A methionine sits on a helix in the middle of this binding site, with a tyrosine beside it and a phenylalanine-rich loop nearby. It belongs to the target, the probable U2 small nuclear ribonucleoprotein B'' of Schizosaccharomyces pombe.

Target sequence: MNQNTLYVNNLNDKINKNDLRTALYMLFSTYGTVVDIVALKTPKMRGQAHVVFFDPSAAAIAMKALKNFIFFGKEMKIQYAHSKSKIIERIVAENDSRGPLKRLRDEADLE

The starting design, a 64-residue minibinder that meets the site with two helices: SWSPEETSAYMKALVEQAIAPLKARARYLERNGRSGAARIEYRGALERIADLERIKRERFEGVQ

Predicted structure:
């Protein structure tokens, strides 16, 4: 199965969305090429993110290396995303392979 | 709990912590990488280092 996407939770939800995505990008880029980072601040999605790697081996390395990692003062929890394949296909198709920070449009809620 | 200044300082330290092991890996690959696969991995590491250093400059060194 496709294992290139990590589900991350127990994130500090008081950190603004743009800073959170940037910090996740910087941390996870140690382990491989990050294609996209999805982090929403809706009530149901707060404190959660998906980190999409180009290569599944990078995702495996990151999960092992970041076990028990304290991120913005909270222990980050990482699992493989158990996504239905269509979600992953949709994210990849929409990203056009330009990297997650360039895909962020500086939404009006954060600069 | 986290002020903008505290957040910025944390993120600056985080990017520096991310860059250091990438540079070490790049040096290892430079010294030991003879195959085409090793050279591709080396270039990928350099690209990630460059991207992280750009973020560091754009987000955390704008007054310098």

All structures and binding effects here are computed, not measured. Each step changes the working design, meaning the best so far, and is judged against it.

## Step 1: Position 18

Problem: Does A18S enhance predicted binding to the target?

Solution: Yes, slightly. Ala18, on the binder's first helix, only grazes target Met26 and Thr30. Serine adds a hydroxyl with little bulk, and forms hydrogen bonds to Thr30 and the Met26 backbone, which may explain the small gain. A18S is kept.

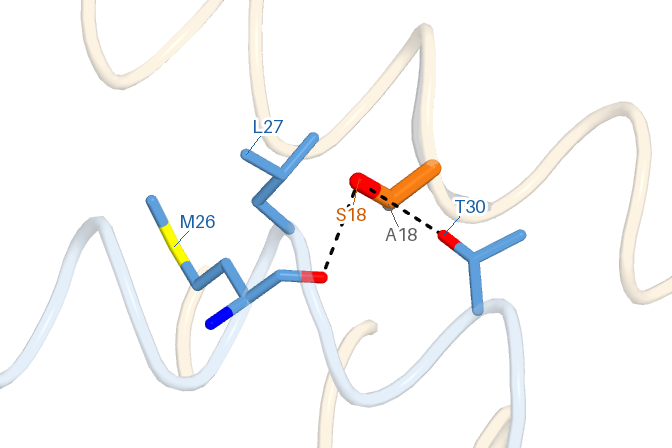
A18S beside target Met26, Leu27 and Thr30, with the old side chain gray, the new one orange and target residues blue. Dashes in these pictures mark polar contacts in a single prediction; the description keeps to bonds found in a majority of the models.

## Step 2: Position 7

Problem: With T7I, is the binder expected to hold the target more firmly?

Solution: Yes, a little more firmly. Thr7, on the first helix, rests against target Asp19. Isoleucine keeps that contact and also reaches target Ile15, plausibly a good partner for its longer, nonpolar side chain. T7I joins the working design.

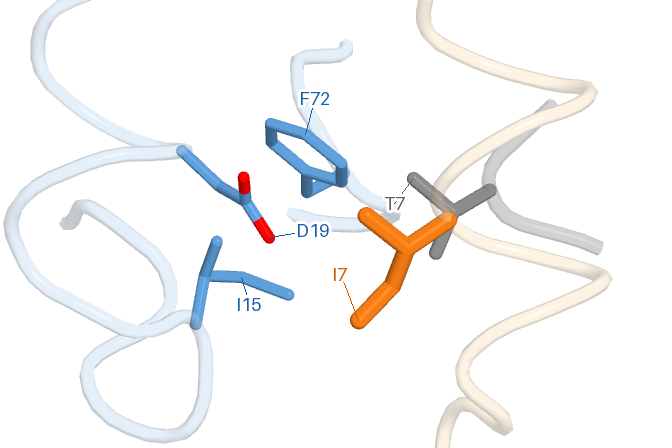
T7I with target Ile15, Asp19 and Phe72.

## Step 3: Position 10

Problem: True or false: Y10E weakens predicted binding.

Solution: True. Tyr10, on the first helix, lies against target Phe72 and hydrogen-bonds to the backbone of Ile70 and Phe72. Glutamate still touches Phe72 but loses those bonds, and a charge probably suits this aromatic loop less well than a ring. Tyr10 stays.

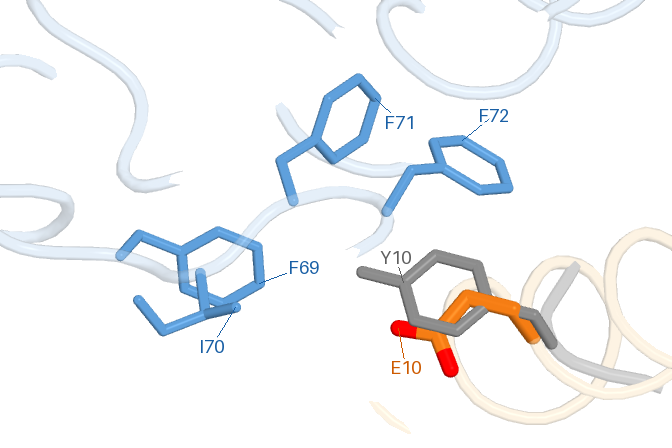
Y10E beside target Phe69, Ile70, Phe71 and Phe72.

## Step 4: Positions 10 and 51

Problem: Is modelled binding enhanced by Y10E/D51V?

Solution: No, it is diminished. Binder Glu10 again lacks the bonds to the loop backbone. On the second helix, replacing Asp51 with valine trades a hydrogen bond to target Tyr25 for nonpolar contact with Tyr25 and Leu101. Y10E is unfavorable alone, and adding valine does not rescue it. Neither change is kept.

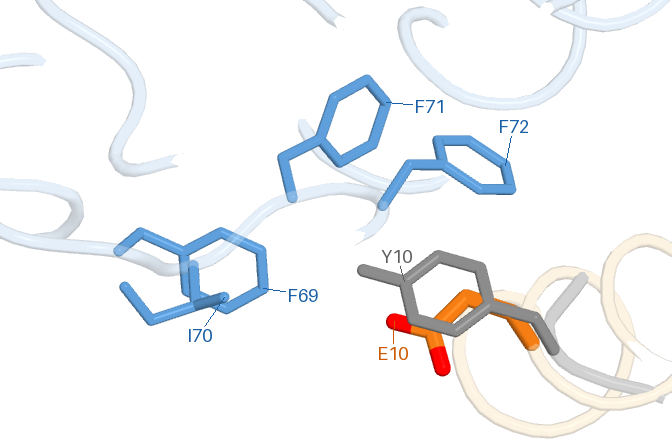
Y10E, from the Y10E/D51V pair, with target Phe69 through Phe72.

## Step 5: Position 18

Problem: Would the binder be predicted to grip more firmly with S18G?

Solution: No, about as firmly as before. Glycine gives up the serine's hydrogen bonds to target Met26 and Thr30 and merely brushes Thr30. Those bonds therefore seem to be worth little, consistent with the small gain in step 1. The working design retains Ser18.

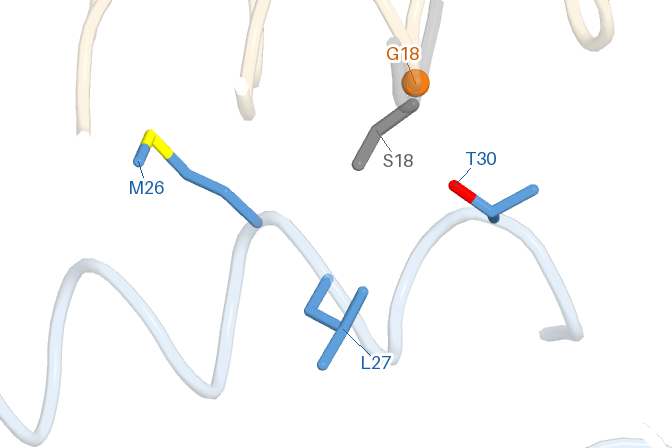
S18G with target Met26, Leu27 and Thr30.

## Step 6: Positions 11 and 51

Problem: True or false: M11N/D51I makes a weaker binder in the prediction.

Solution: True, far weaker. Met11, on the first helix, nestles among target Asp19, Thr22, Ala23, Met26 and Phe72, while binder Asp51 bonds to target Tyr25. The variant cannot be placed reliably, so its contacts are unknown. Short, polar asparagine is probably a poor substitute for methionine, but this step cannot separate the two changes. Both are dropped.

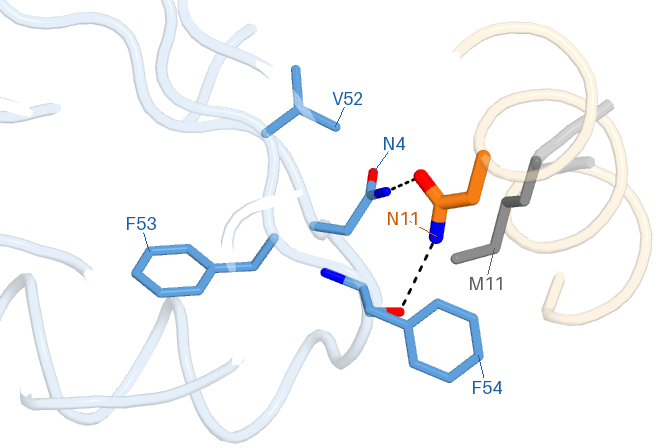
M11N, with the old binder laid onto the new pose, near target Asn4, Val52, Phe53 and Phe54.

## Step 7: Position 11

Problem: Does M11I enhance computed binding?

Solution: No, it greatly diminishes it. Of the methionine's target partners, isoleucine keeps only Asp19. The binder shifts, and its Arg59 loses a salt bridge to that same aspartate. Being hydrophobic is apparently not enough: the site seems to need a long, flexible chain rather than one branched near the backbone. Met11 stays.

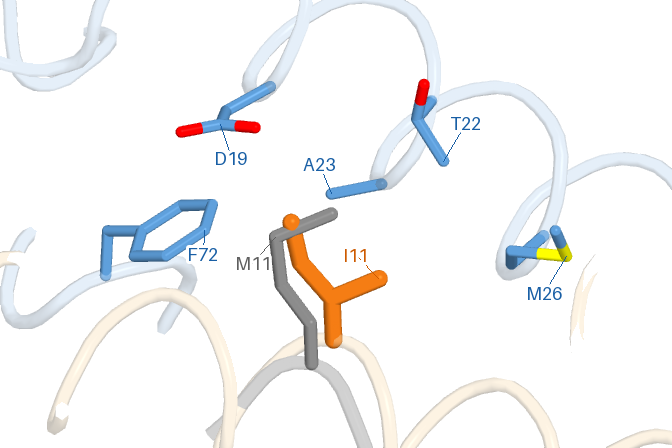
M11I with target Asp19, Thr22, Ala23, Met26 and Phe72.

## Step 8: Positions 10 and 55

Problem: Would Y10F/I55A give a firmer predicted hold?

Solution: No, about the same hold. Binder Phe10 loses the tyrosine's hydrogen bonds but lies against target Phe71 and Phe72. On the second helix, Ala55 gives up isoleucine's contacts with target Tyr25 and Met26 and meets Leu104 instead. Set beside Y10E, this suggests that the ring matters more than its hydroxyl, though the second change clouds the comparison. Neither is adopted.

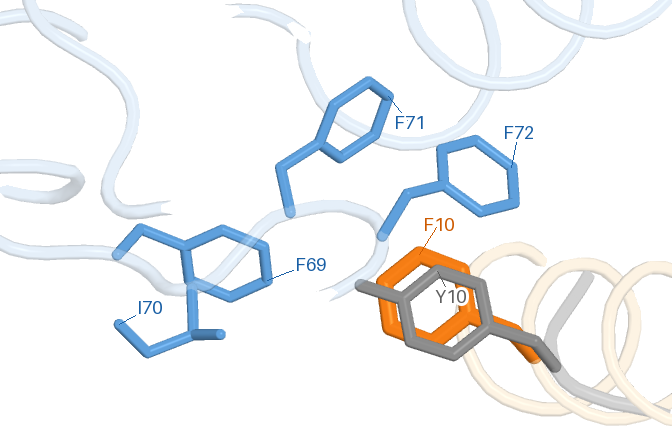
Y10F beside target Phe69, Ile70, Phe71 and Phe72.

## Step 9: Positions 18 and 52

Problem: True or false: S18Y/L52W weakens modelled binding.

Solution: True, and by a wide margin. Binder Ser18 sits close to target Met26 and Thr30, and Leu52, on the second helix, fits against target Tyr25, Met26 and Ser29. With two large rings in their place, no trustworthy bound arrangement emerges. Crowding is a reasonable guess, at either position or both. The pair is discarded.

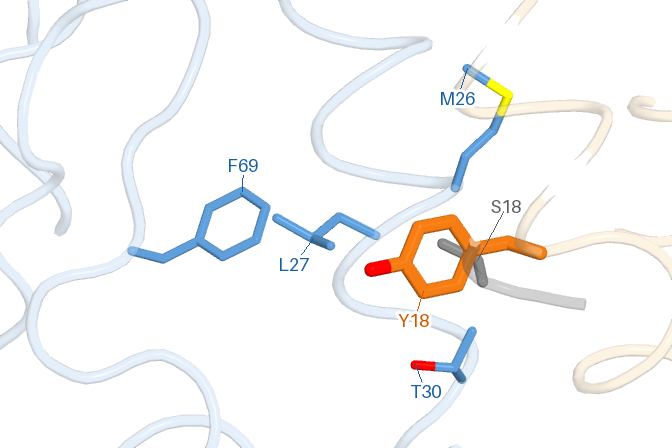
S18Y with target Met26, Leu27, Thr30 and Phe69.

## Step 10: Position 54

Problem: Is predicted binding enhanced by R54F?

Solution: No, it is essentially unaltered. Arg54, on the second helix, has no lasting target contact, whereas phenylalanine reaches target Arg105 and Ala108. These lie near the end of the chain, outside the main site, where extra contact seems to add little. Arg54 remains.

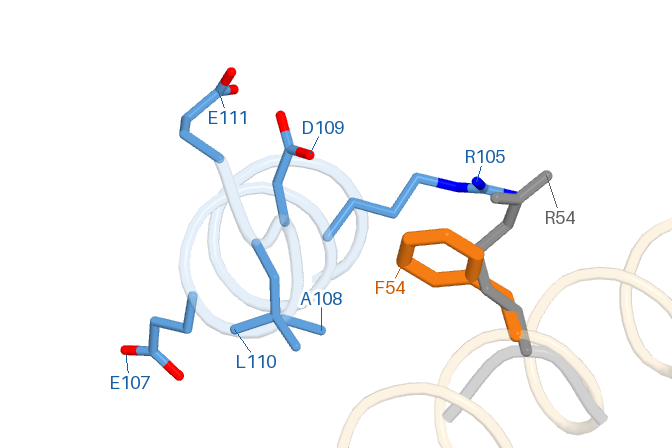
R54F with target Arg105, Ala108 and their neighbors.

## Step 11: Positions 47 and 55

Problem: With E47T/I55V, is the binder expected to hold on more firmly?

Solution: Yes, slightly. Position 47, on the second helix, has no consistent target contact as either residue, and the smaller Val55 touches target Tyr25 and Met26 just as isoleucine does. Binder Ile7 gains target Phe72, but other contacts lapse, including the hydrogen bond from binder Arg59 to target Thr22. The contacts offer no clear cause. Both changes carry forward.

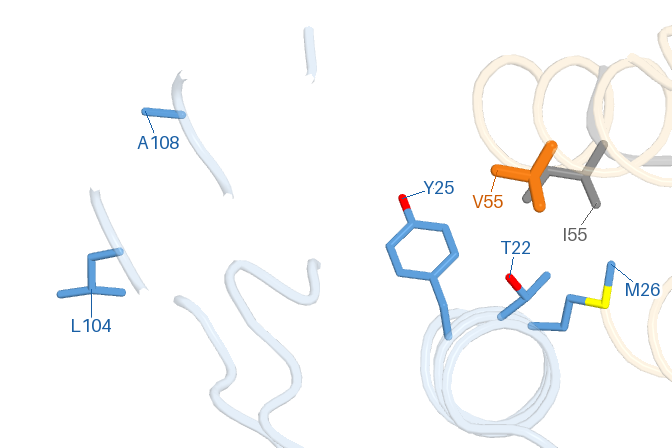
I55V with target Thr22, Tyr25, Met26, Leu104 and Ala108.

## Step 12: Position 56

Problem: True or false: K56H lowers predicted affinity.

Solution: True, sharply. Neither lysine nor histidine at this second-helix position makes stable contact with the target. Contacts do rearrange along the first helix, where Ile7 loses target Phe72, Tyr10 loses target Phe71 and Leu14 trades target Leu27 for Met26, but these hardly explain so large a drop. Lys56 stays.

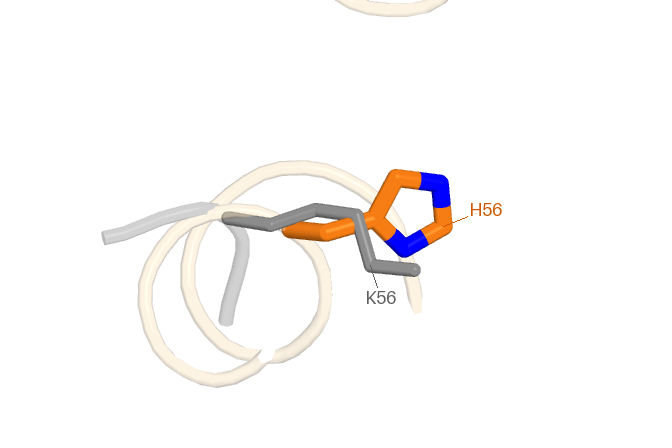
K56H, with no target residue near enough to be drawn.

## Step 13: Positions 7, 18 and 55

Problem: Does I7T/S18L/V55I enhance computed binding?

Solution: No, it diminishes it. Binder Thr7 keeps target Ile15 and Asp19 but loses Phe72. Binder Leu18 replaces the serine's hydrogen bonds with packing against target Met26, Leu27 and Thr30, while binder Ile55 has the same partners as valine. All three undo changes adopted in slightly favorable steps, so small losses may be adding up. None is kept.

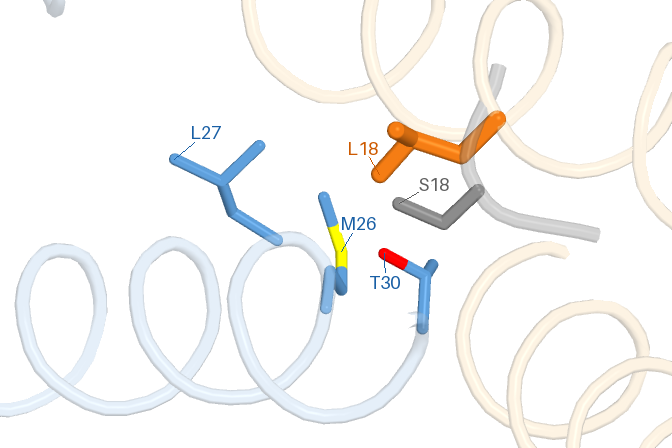
S18L with target Met26, Leu27 and Thr30.

## Step 14: Positions 21, 44 and 45

Problem: Would P21A/G44S/A45L make the modelled grip firmer?

Solution: Yes, firmer. On the first helix, Ala21 skims target Thr30 much as proline does. On the second, neither Gly44 nor Ala45 has a regular target partner. Ser44 just reaches target Thr33, and Leu45 still has none. These contacts explain little. Proline and glycine both tend to destabilize helices, so replacing them may steady the binder, though no single change can be credited. All three are kept.

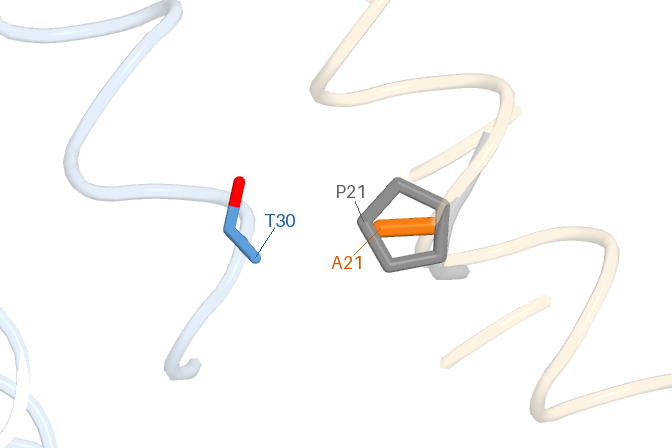
P21A beside target Thr30.

## What the target wants

The best design carries T7I/A18S/P21A/G44S/A45L/E47T/I55V. It is predicted to bind far better than the start, with a confidently modelled interface.

Final sequence: SWSPEEISAYMKALVEQSIAALKARARYLERNGRSGAARIEYRSLLTRIADLERVKRERFEGVQ

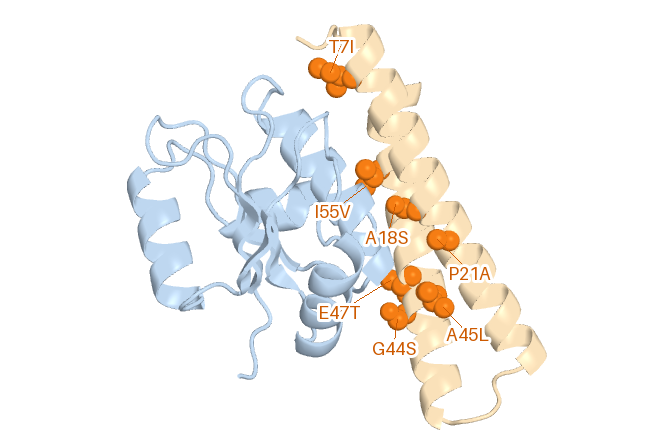
The final complex, with the target pale blue, the binder pale orange and side chains that differ from the start as orange spheres.

On the binder's first helix, the predictions favor a flexible methionine at position 11, reaching from the target's helix to Phe72, and an aromatic ring at 10 against target Phe71 and Phe72. They mildly prefer isoleucine at 7, beside target Ile15, and point to a small residue such as serine at 18, facing target Met26 and Thr30.

On the second helix, the favored design covers target Tyr25 and Met26 with the aliphatic Leu52 and Val55. Its Arg48 bonds to the backbone of target Ser29 and Thr30, and its Arg59 pairs with target Asp19, though neither arginine is tested. Replacing proline and glycine within the helices may also help.

The predictions argue against isoleucine at 11, glutamate at 10 and histidine at 56. Less certainly, because they appear only alongside other changes, asparagine at 11, bulky residues at 18 and tryptophan at 52 are also best avoided.